Side-chain swaps in a minibinder against a putative Entamoeba protein disulfide isomerase

A loop tryptophan, just ahead of a cysteine, was the most distinctive residue of the site on this target, a putative protein disulfide isomerase from Entamoeba. The binder was an 82-residue miniprotein. Every structure here was predicted by computer, and every outcome was calculated from the modelled interface rather than measured.

Target sequence: MTVVMLLVLLAIVSASKYDTSPKRLKRAQADGGKFFVRYYAPWCGYCQEMSHDFKKLAKELQSSSVTVCQIDCERYPDYCEKAGVDGFPTMKMYNGNDLLSDYNGERKYESMKAFLNDYLQ

Starting binder: DEIVVIFFTTPKRPDYIYALVIRLKNGKLSARLYEAPKDDGKNGDLKYVPLNLDAIIRKYSGEKTLSKAEDFQQDVQRELDR

Folding the sequences together gives this model.
């Protein structure tokens, strides 16, 4: 016997603060700089749990040398697949277009900030 | 445009919860399957399951709505359990 929990989501596109698009991100990366990118899905519980900490991080670093942003992989599934995203959430650190590393630490503001301190000027 | 997310379990894989995401956009049907451990620690995530869904997608491609999403899920579960 299979337990099925059905969640029906209407196709409502709701831009979250710090969302970017593949076009905007690629254009920004072409100019160089450091990017910390969260790949997420709005229906994903793990993504929802860390959302406040990630938005706090993005707000705190908005004038820094690291751009903190996120991609909604429900809106851009093919881009996320090509970016090597095989699950949610995924956080990746870039230098321009070059992937430096995945972030696999704790999904708390302090842990992510400590990781990014090595890239801040 | 319509999206349905179905969370399900199967007795053959008792340690996992599955999320099937079915989309109907501009008349085109697509789907992806994800898994997560039922009892995960910190840094749990939904991981893509590389199950080939093309035949199932074709079976339902004439539908104008996602009214048969539960039937789609049952077909996916059968393929997963093979």
């Amino acid at each position: 016997m299979t337990v099925v929990m059905l969640l029906v989501l209407l196709a409502i596109v709701s831009a979250s603060k710090y969302d970017t698009s593949p076009k905007r991100l690629k254009r920004a990366q072409a100019d160089g700089g450091k990017f910390f990118v969260r790949y997420y899905a709005p229906w994903c519980g793990y993504c929802q749990e860390m959302s406040h900490d990630f938005k706090k991080l993005a707000k705190e670093l908005q004038s820094s040398s690291v751009t903190v942003c996120q991609i909604d992989c429900e809106r851009y599934p093919d881009y996320c697949e090509k970016a090597g995203v095989d699950g949610f959430p995924t956080m990746k650190m870039y230098n321009g277009n070059d992937l430096l590393s995945d972030y696999n630490g704790e999904r708390k503001y302090e842990s992510m900030k400590a990781f990014l301190n090595d890239y801040l000027q | 445009d319509e999206i349905v997310v179905i969370f399900f379990t199967t007795p053959k894989r008792p340690d996992y919860i599955y999320a099937l995401v079915i989309r109907l956009k501009n008349g085109k049907l697509s789907a992806r399957l994800y898994e997560a451990p039922k009892d995960d620690g910190k840094n749990g995530d939904l991981k893509y399951v590389p199950l080939n869904l093309d035949a199932i997608i074709r079976k339902y491609s004439g539908e104008k709505t996602l009214s048969k999403a539960e039937d789609f899920q049952q077909d996916v579960q059968r393929e997963l359990d093979r």

In the starting model, the binder's first strand paired with a hydrophobic strand near the target's N-terminus. Binder residues V5, V21, Y34 and L46 gathered around the target's tryptophan, W43, and a binder loop ran past target D86, F88 and R107. Each trial altered the template, meaning the best design so far, and all swaps were in the binder.

Trial 1 combined R32Y with N43S and was predicted to bind worse. R32 had formed salt bridges with target D78 and E81, while N43 had hydrogen-bonded to the backbone of target G105 and rested against R107. The variant could not be placed reliably, and either swap may have been responsible.

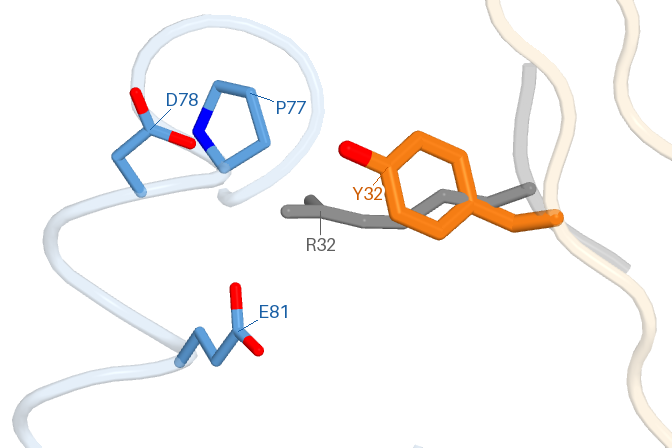
R32Y beside target P77, D78 and E81, with the old side chain gray, the new one orange and target residues blue. These views use one predicted model apiece and draw its polar contacts as dashes; some don't hold up in repeat predictions, and the text doesn't count them.

Trial 2 tried R32W and N43Y, and predicted affinity decreased sharply. Again no dependable binding arrangement emerged. Both trials removed a positive charge facing an acidic helix, and the bulkier replacements here may also have been harder to fit.

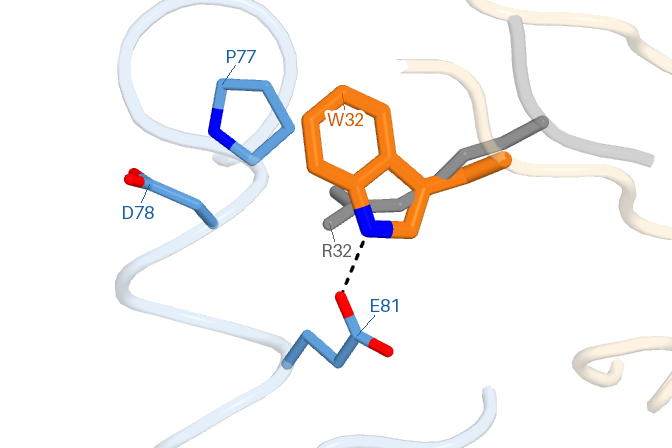
R32W near target P77, D78 and E81.

In trial 3, F7E and L46W left predicted affinity about the same. E7 kept the backbone hydrogen bond to target M5 but lost the packing against it. W46 kept leucine's contacts with target W43, C44 and F88 and added Y46, which binder A36 stopped touching. Gains and losses may have cancelled.

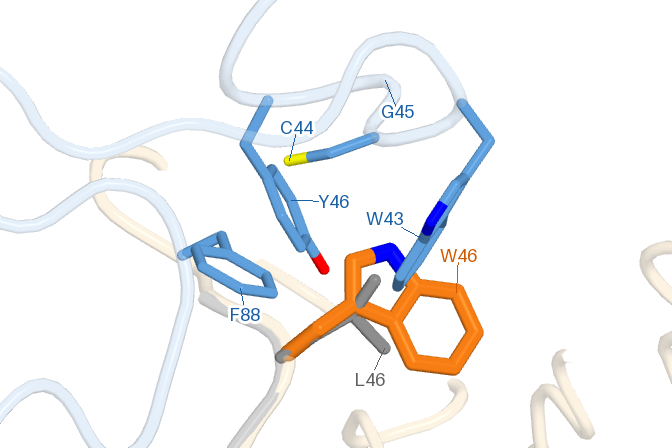
L46W among target W43, C44, G45, Y46 and F88.

Trial 4, I3K, was predicted to bind far worse. The first-strand isoleucine had lain against target L9, L10 and E74, and the lysine variant had no well-defined placement. A charge beside two leucines probably cost more than the nearby glutamate could repay.

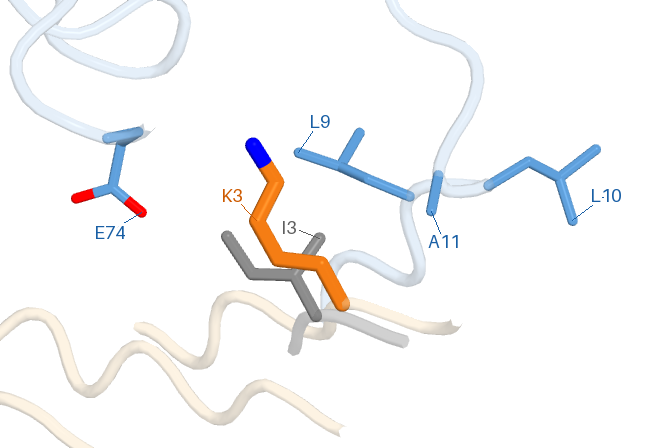
I3K with target L9, L10, A11 and E74.

With K42R in trial 5, predicted affinity decreased. The loop lysine had only grazed target E106, and the variant's position was uncertain, so the contacts did not explain the loss.

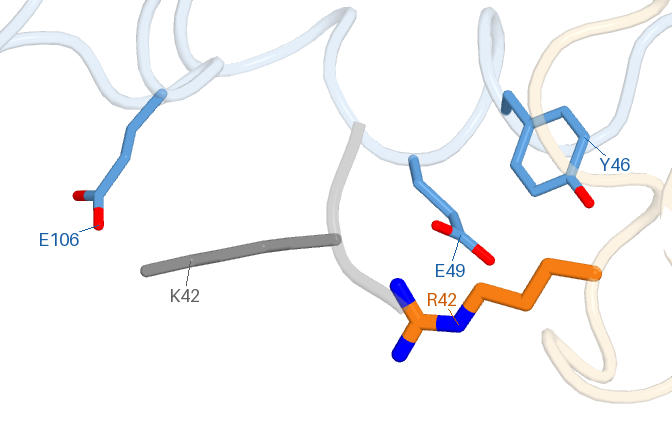
K42R, laid onto the template's pose, near target Y46, E49 and E106.

Trial 6 made the swap V5T, and predicted affinity fell steeply. V5 had packed against target W43 while its backbone paired with L7, and the variant gave no trustworthy complex. Threonine has nearly valine's shape but trades a methyl for a hydroxyl, which suggested that this spot needed to be nonpolar.

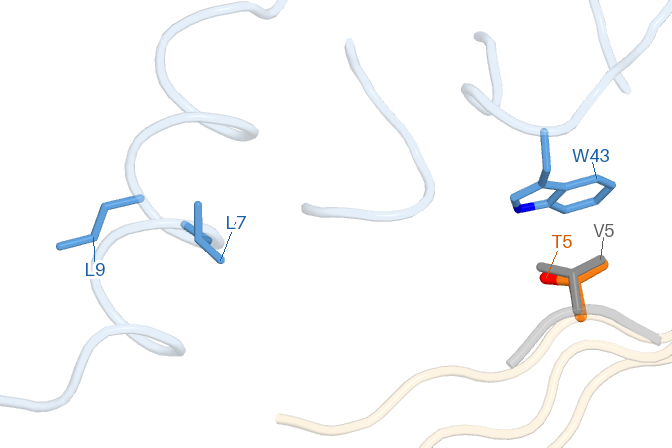
V5T beside target L7, L9 and W43.

Trial 7, D45T, was predicted to bind far better. The loop aspartate had only brushed target Y46, F88, P89 and R107, whereas threonine settled against G87 and F88 and hydrogen-bonded to R107. Its methyl and hydroxyl plausibly suited a surface that was part nonpolar and part polar. This variant replaced the starting design as the template.

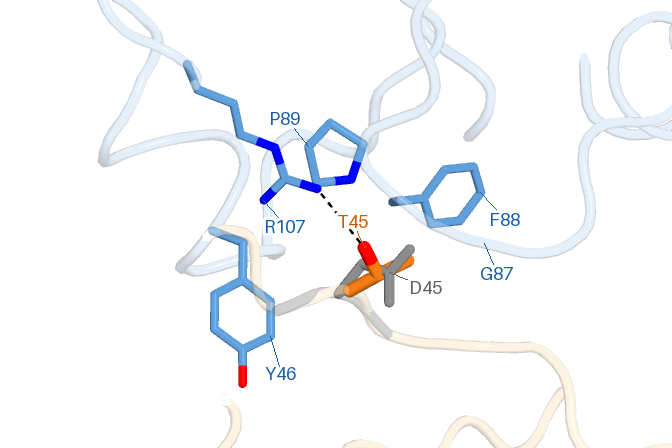
D45T among target Y46, G87, F88, P89 and R107.

In trial 8, I3L made no real difference to predicted affinity. Leucine touched target E74 as isoleucine had in this template, although binder R23 lost its packing on that residue. The template kept I3.

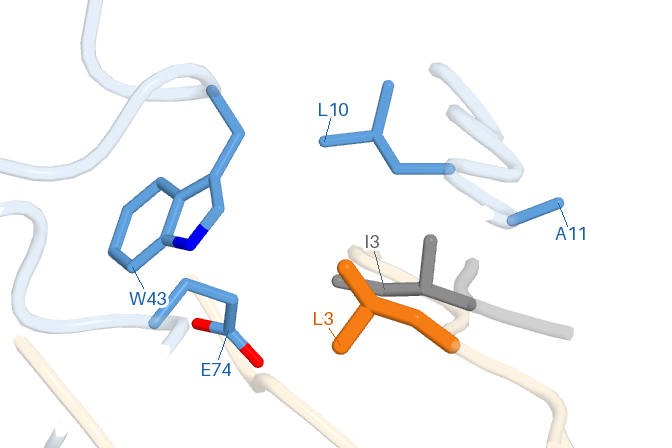
I3L with target L10, A11, W43 and E74.

Trial 9 introduced F8Y and was predicted to bind about as well as the template. Phenylalanine had scarcely reached target V3 and V4. Tyrosine packed against target V4, and the binder's own V4 met target L6, but the extra contact brought no clear benefit and the swap was dropped.

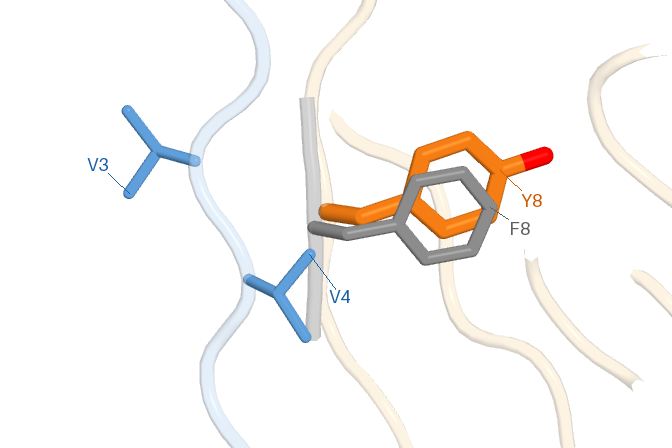
F8Y next to target V3 and V4.

After E70V in trial 10, predicted affinity held steady. E70, in the binder's second helix, had leaned on target M5, while valine found no lasting partner. Elsewhere, binder I3 gained packing and a backbone hydrogen bond with target L9, possibly offsetting the loss. E70 stayed.

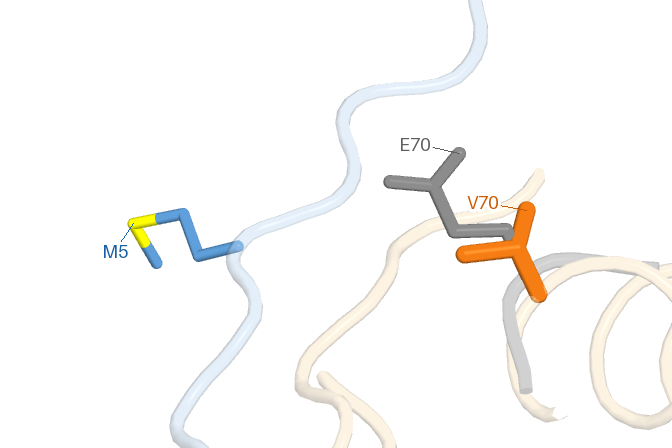
E70V near target M5.

Trial 11 tested T45L, and predicted affinity decreased. Leucine still lay against target G87 and F88, and binder E70 picked up a contact with target L6, but the hydrogen bond to target R107 was gone. Together with the aspartate result, this suggested that position 45 benefited from both packing and a small, neutral hydrogen-bonding group.

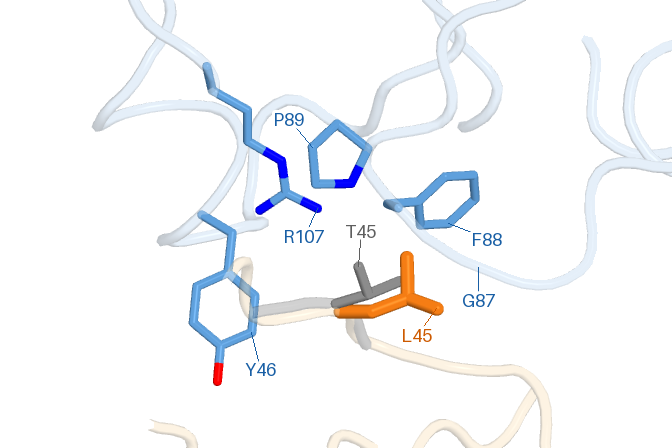
T45L among target Y46, G87, F88, P89 and R107.

Trial 12 paired L46M with K47R and was predicted to bind better. Like leucine, methionine packed against target W43, C44 and Y46 and made a backbone hydrogen bond with F88, while arginine preserved the salt bridge to target D86. Farther away, binder I3 gained packing and a backbone bond with target L9, binder V4 met target L6, and binder R23 lost its packing on target E74. A flexible methionine or a broader charged group may have seated the loop better, but this trial could not separate them. Both swaps entered the template.

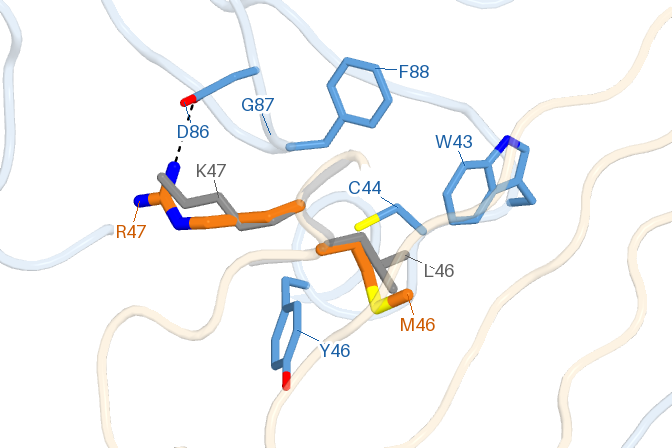
L46M and K47R with target W43, C44, Y46, D86, G87 and F88.

Trial 13 repeated I3L on the new template, with essentially unchanged predicted affinity. Leucine still touched target E74 but gave up both the packing and the backbone bond with target L9, so those contacts appeared dispensable. Isoleucine remained.

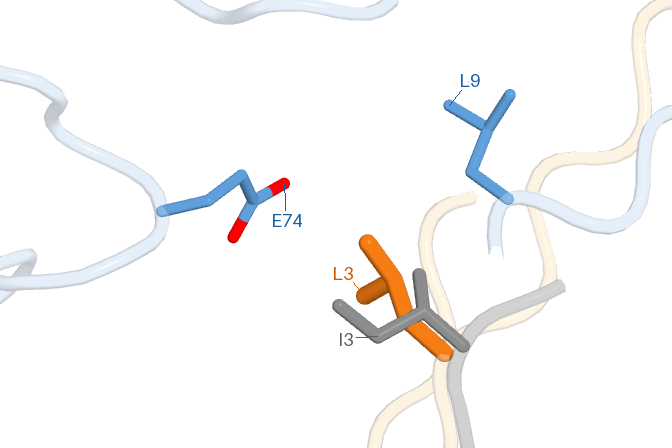
I3L beside target L9 and E74.

In trial 14, Y34E and K42E brought a large decrease in predicted affinity. Y34, on the third strand, had packed against target W43 and F88, and K42 in this template had formed a salt bridge with target E106. The variant could not be positioned with confidence. One glutamate replaced a ring between aromatic residues and the other risked repulsion from E106, so either or both could have done the damage.

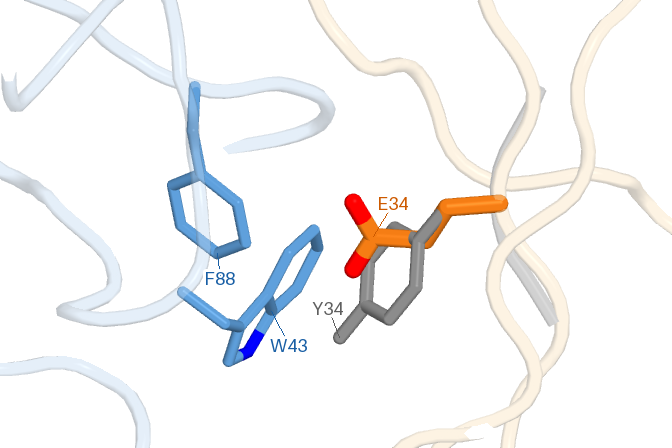
Y34E next to target W43 and F88.

Trial 15, carrying D1E and Y34F, was predicted to bind much like the template. Phenylalanine kept the packing on target W43 and F88, suggesting that the tyrosine hydroxyl contributed little. E1 lost aspartate's contact with target A11, and binder I3 and V4 came away from target L9 and L6, respectively. Neither swap was kept.

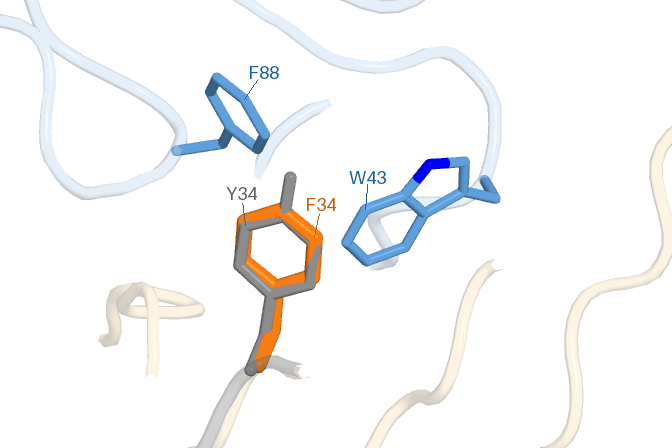
Y34F next to target W43 and F88.

Y48R in trial 16 hardly moved predicted affinity. This loop position held target D86 through a backbone hydrogen bond, which arginine could make as readily as tyrosine. Binder I6 lost its packing on target V3, as did binder F7 on target M5 and L7, without evident cost. The template retained Y48.

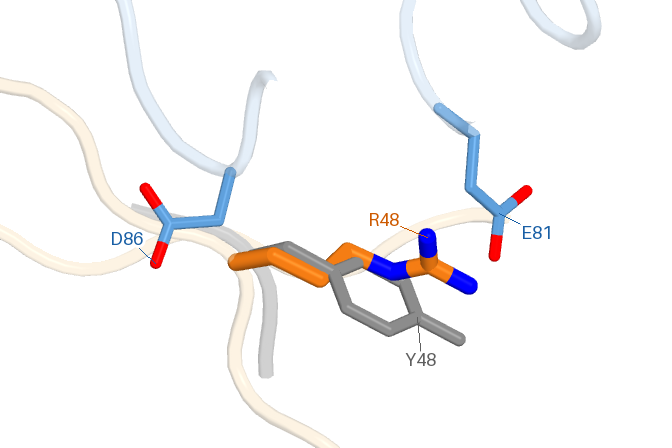
Y48R near target E81 and D86.

Trial 17 restored lysine with R47K, and predicted affinity stayed level. The salt bridge to target D86 gave way to glancing contact with D86 and G87, and binder I6, F7 and T9 lost contacts near the target's N-terminus. Since M46 without the arginine performed about as well as the pair, methionine was the likelier source of the gain in trial 12. R47 remained in the template.

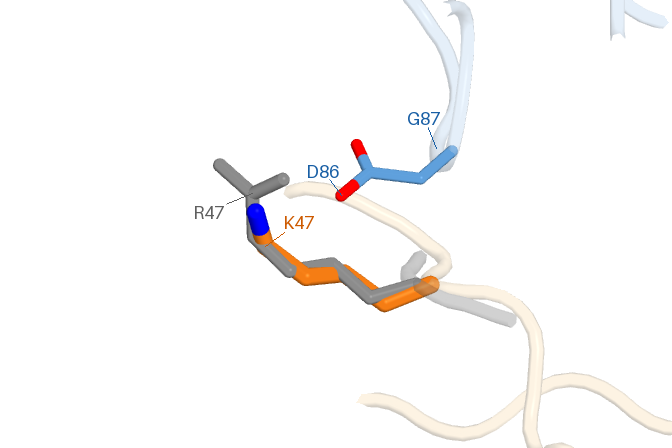
R47K beside target D86 and G87.

Trial 18 joined V4A to Y48R and was predicted to bind neither better nor worse. Valine had packed against target L6 and V8, whereas the shorter alanine only skimmed V8 and L9. R48 kept the backbone bond to target D86. Binder I3 and I6 also lost contact with target L9 and V3, again suggesting that parts of the strand pairing could loosen harmlessly. Neither swap was adopted.

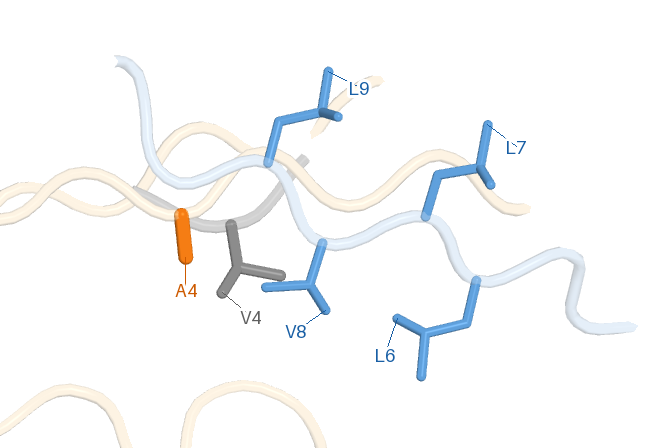
V4A along target L6, L7, V8 and L9.

The best design overall came from trial 12. It carried D45T, L46M and K47R, had a confidently modelled interface, and was predicted to bind far better than the start.

Final binder: DEIVVIFFTTPKRPDYIYALVIRLKNGKLSARLYEAPKDDGKNGTMRYVPLNLDAIIRKYSGEKTLSKAEDFQQDVQRELDR

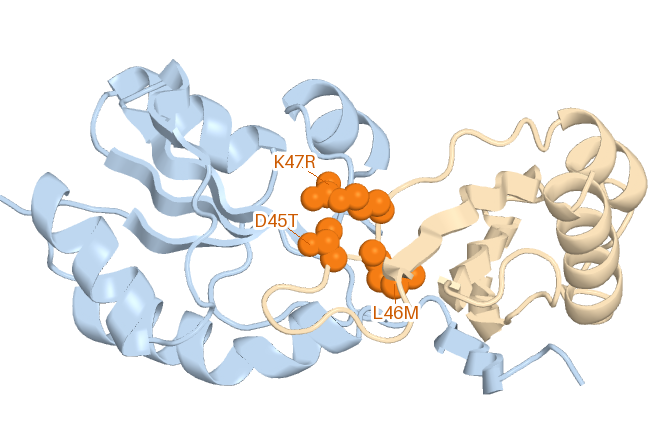
The whole final complex, with the target pale blue, the binder pale orange and the side chains that differ from the start as orange spheres.

Overall, the predictions favored a binder that paired with the target's N-terminal strand and surrounded target W43 with largely nonpolar side chains: valine at binder position 5, an aromatic ring at 34, and a large hydrophobic residue, probably best methionine, at 46. At position 45 they favored threonine, which both packed on target G87 and F88 and hydrogen-bonded to R107, over aspartate or leucine. Position 3 accepted isoleucine or leucine, and 47 either arginine or lysine, while 1, 4, 7, 8, 48 and 70 tolerated the swaps tried.

The predictions disfavored lysine at binder position 3, a polar group at 5 and, for unclear reasons, arginine at 42. On the weaker evidence of paired swaps, they also argued against acidic residues at 34 and 42, and against giving up R32 and N43 together.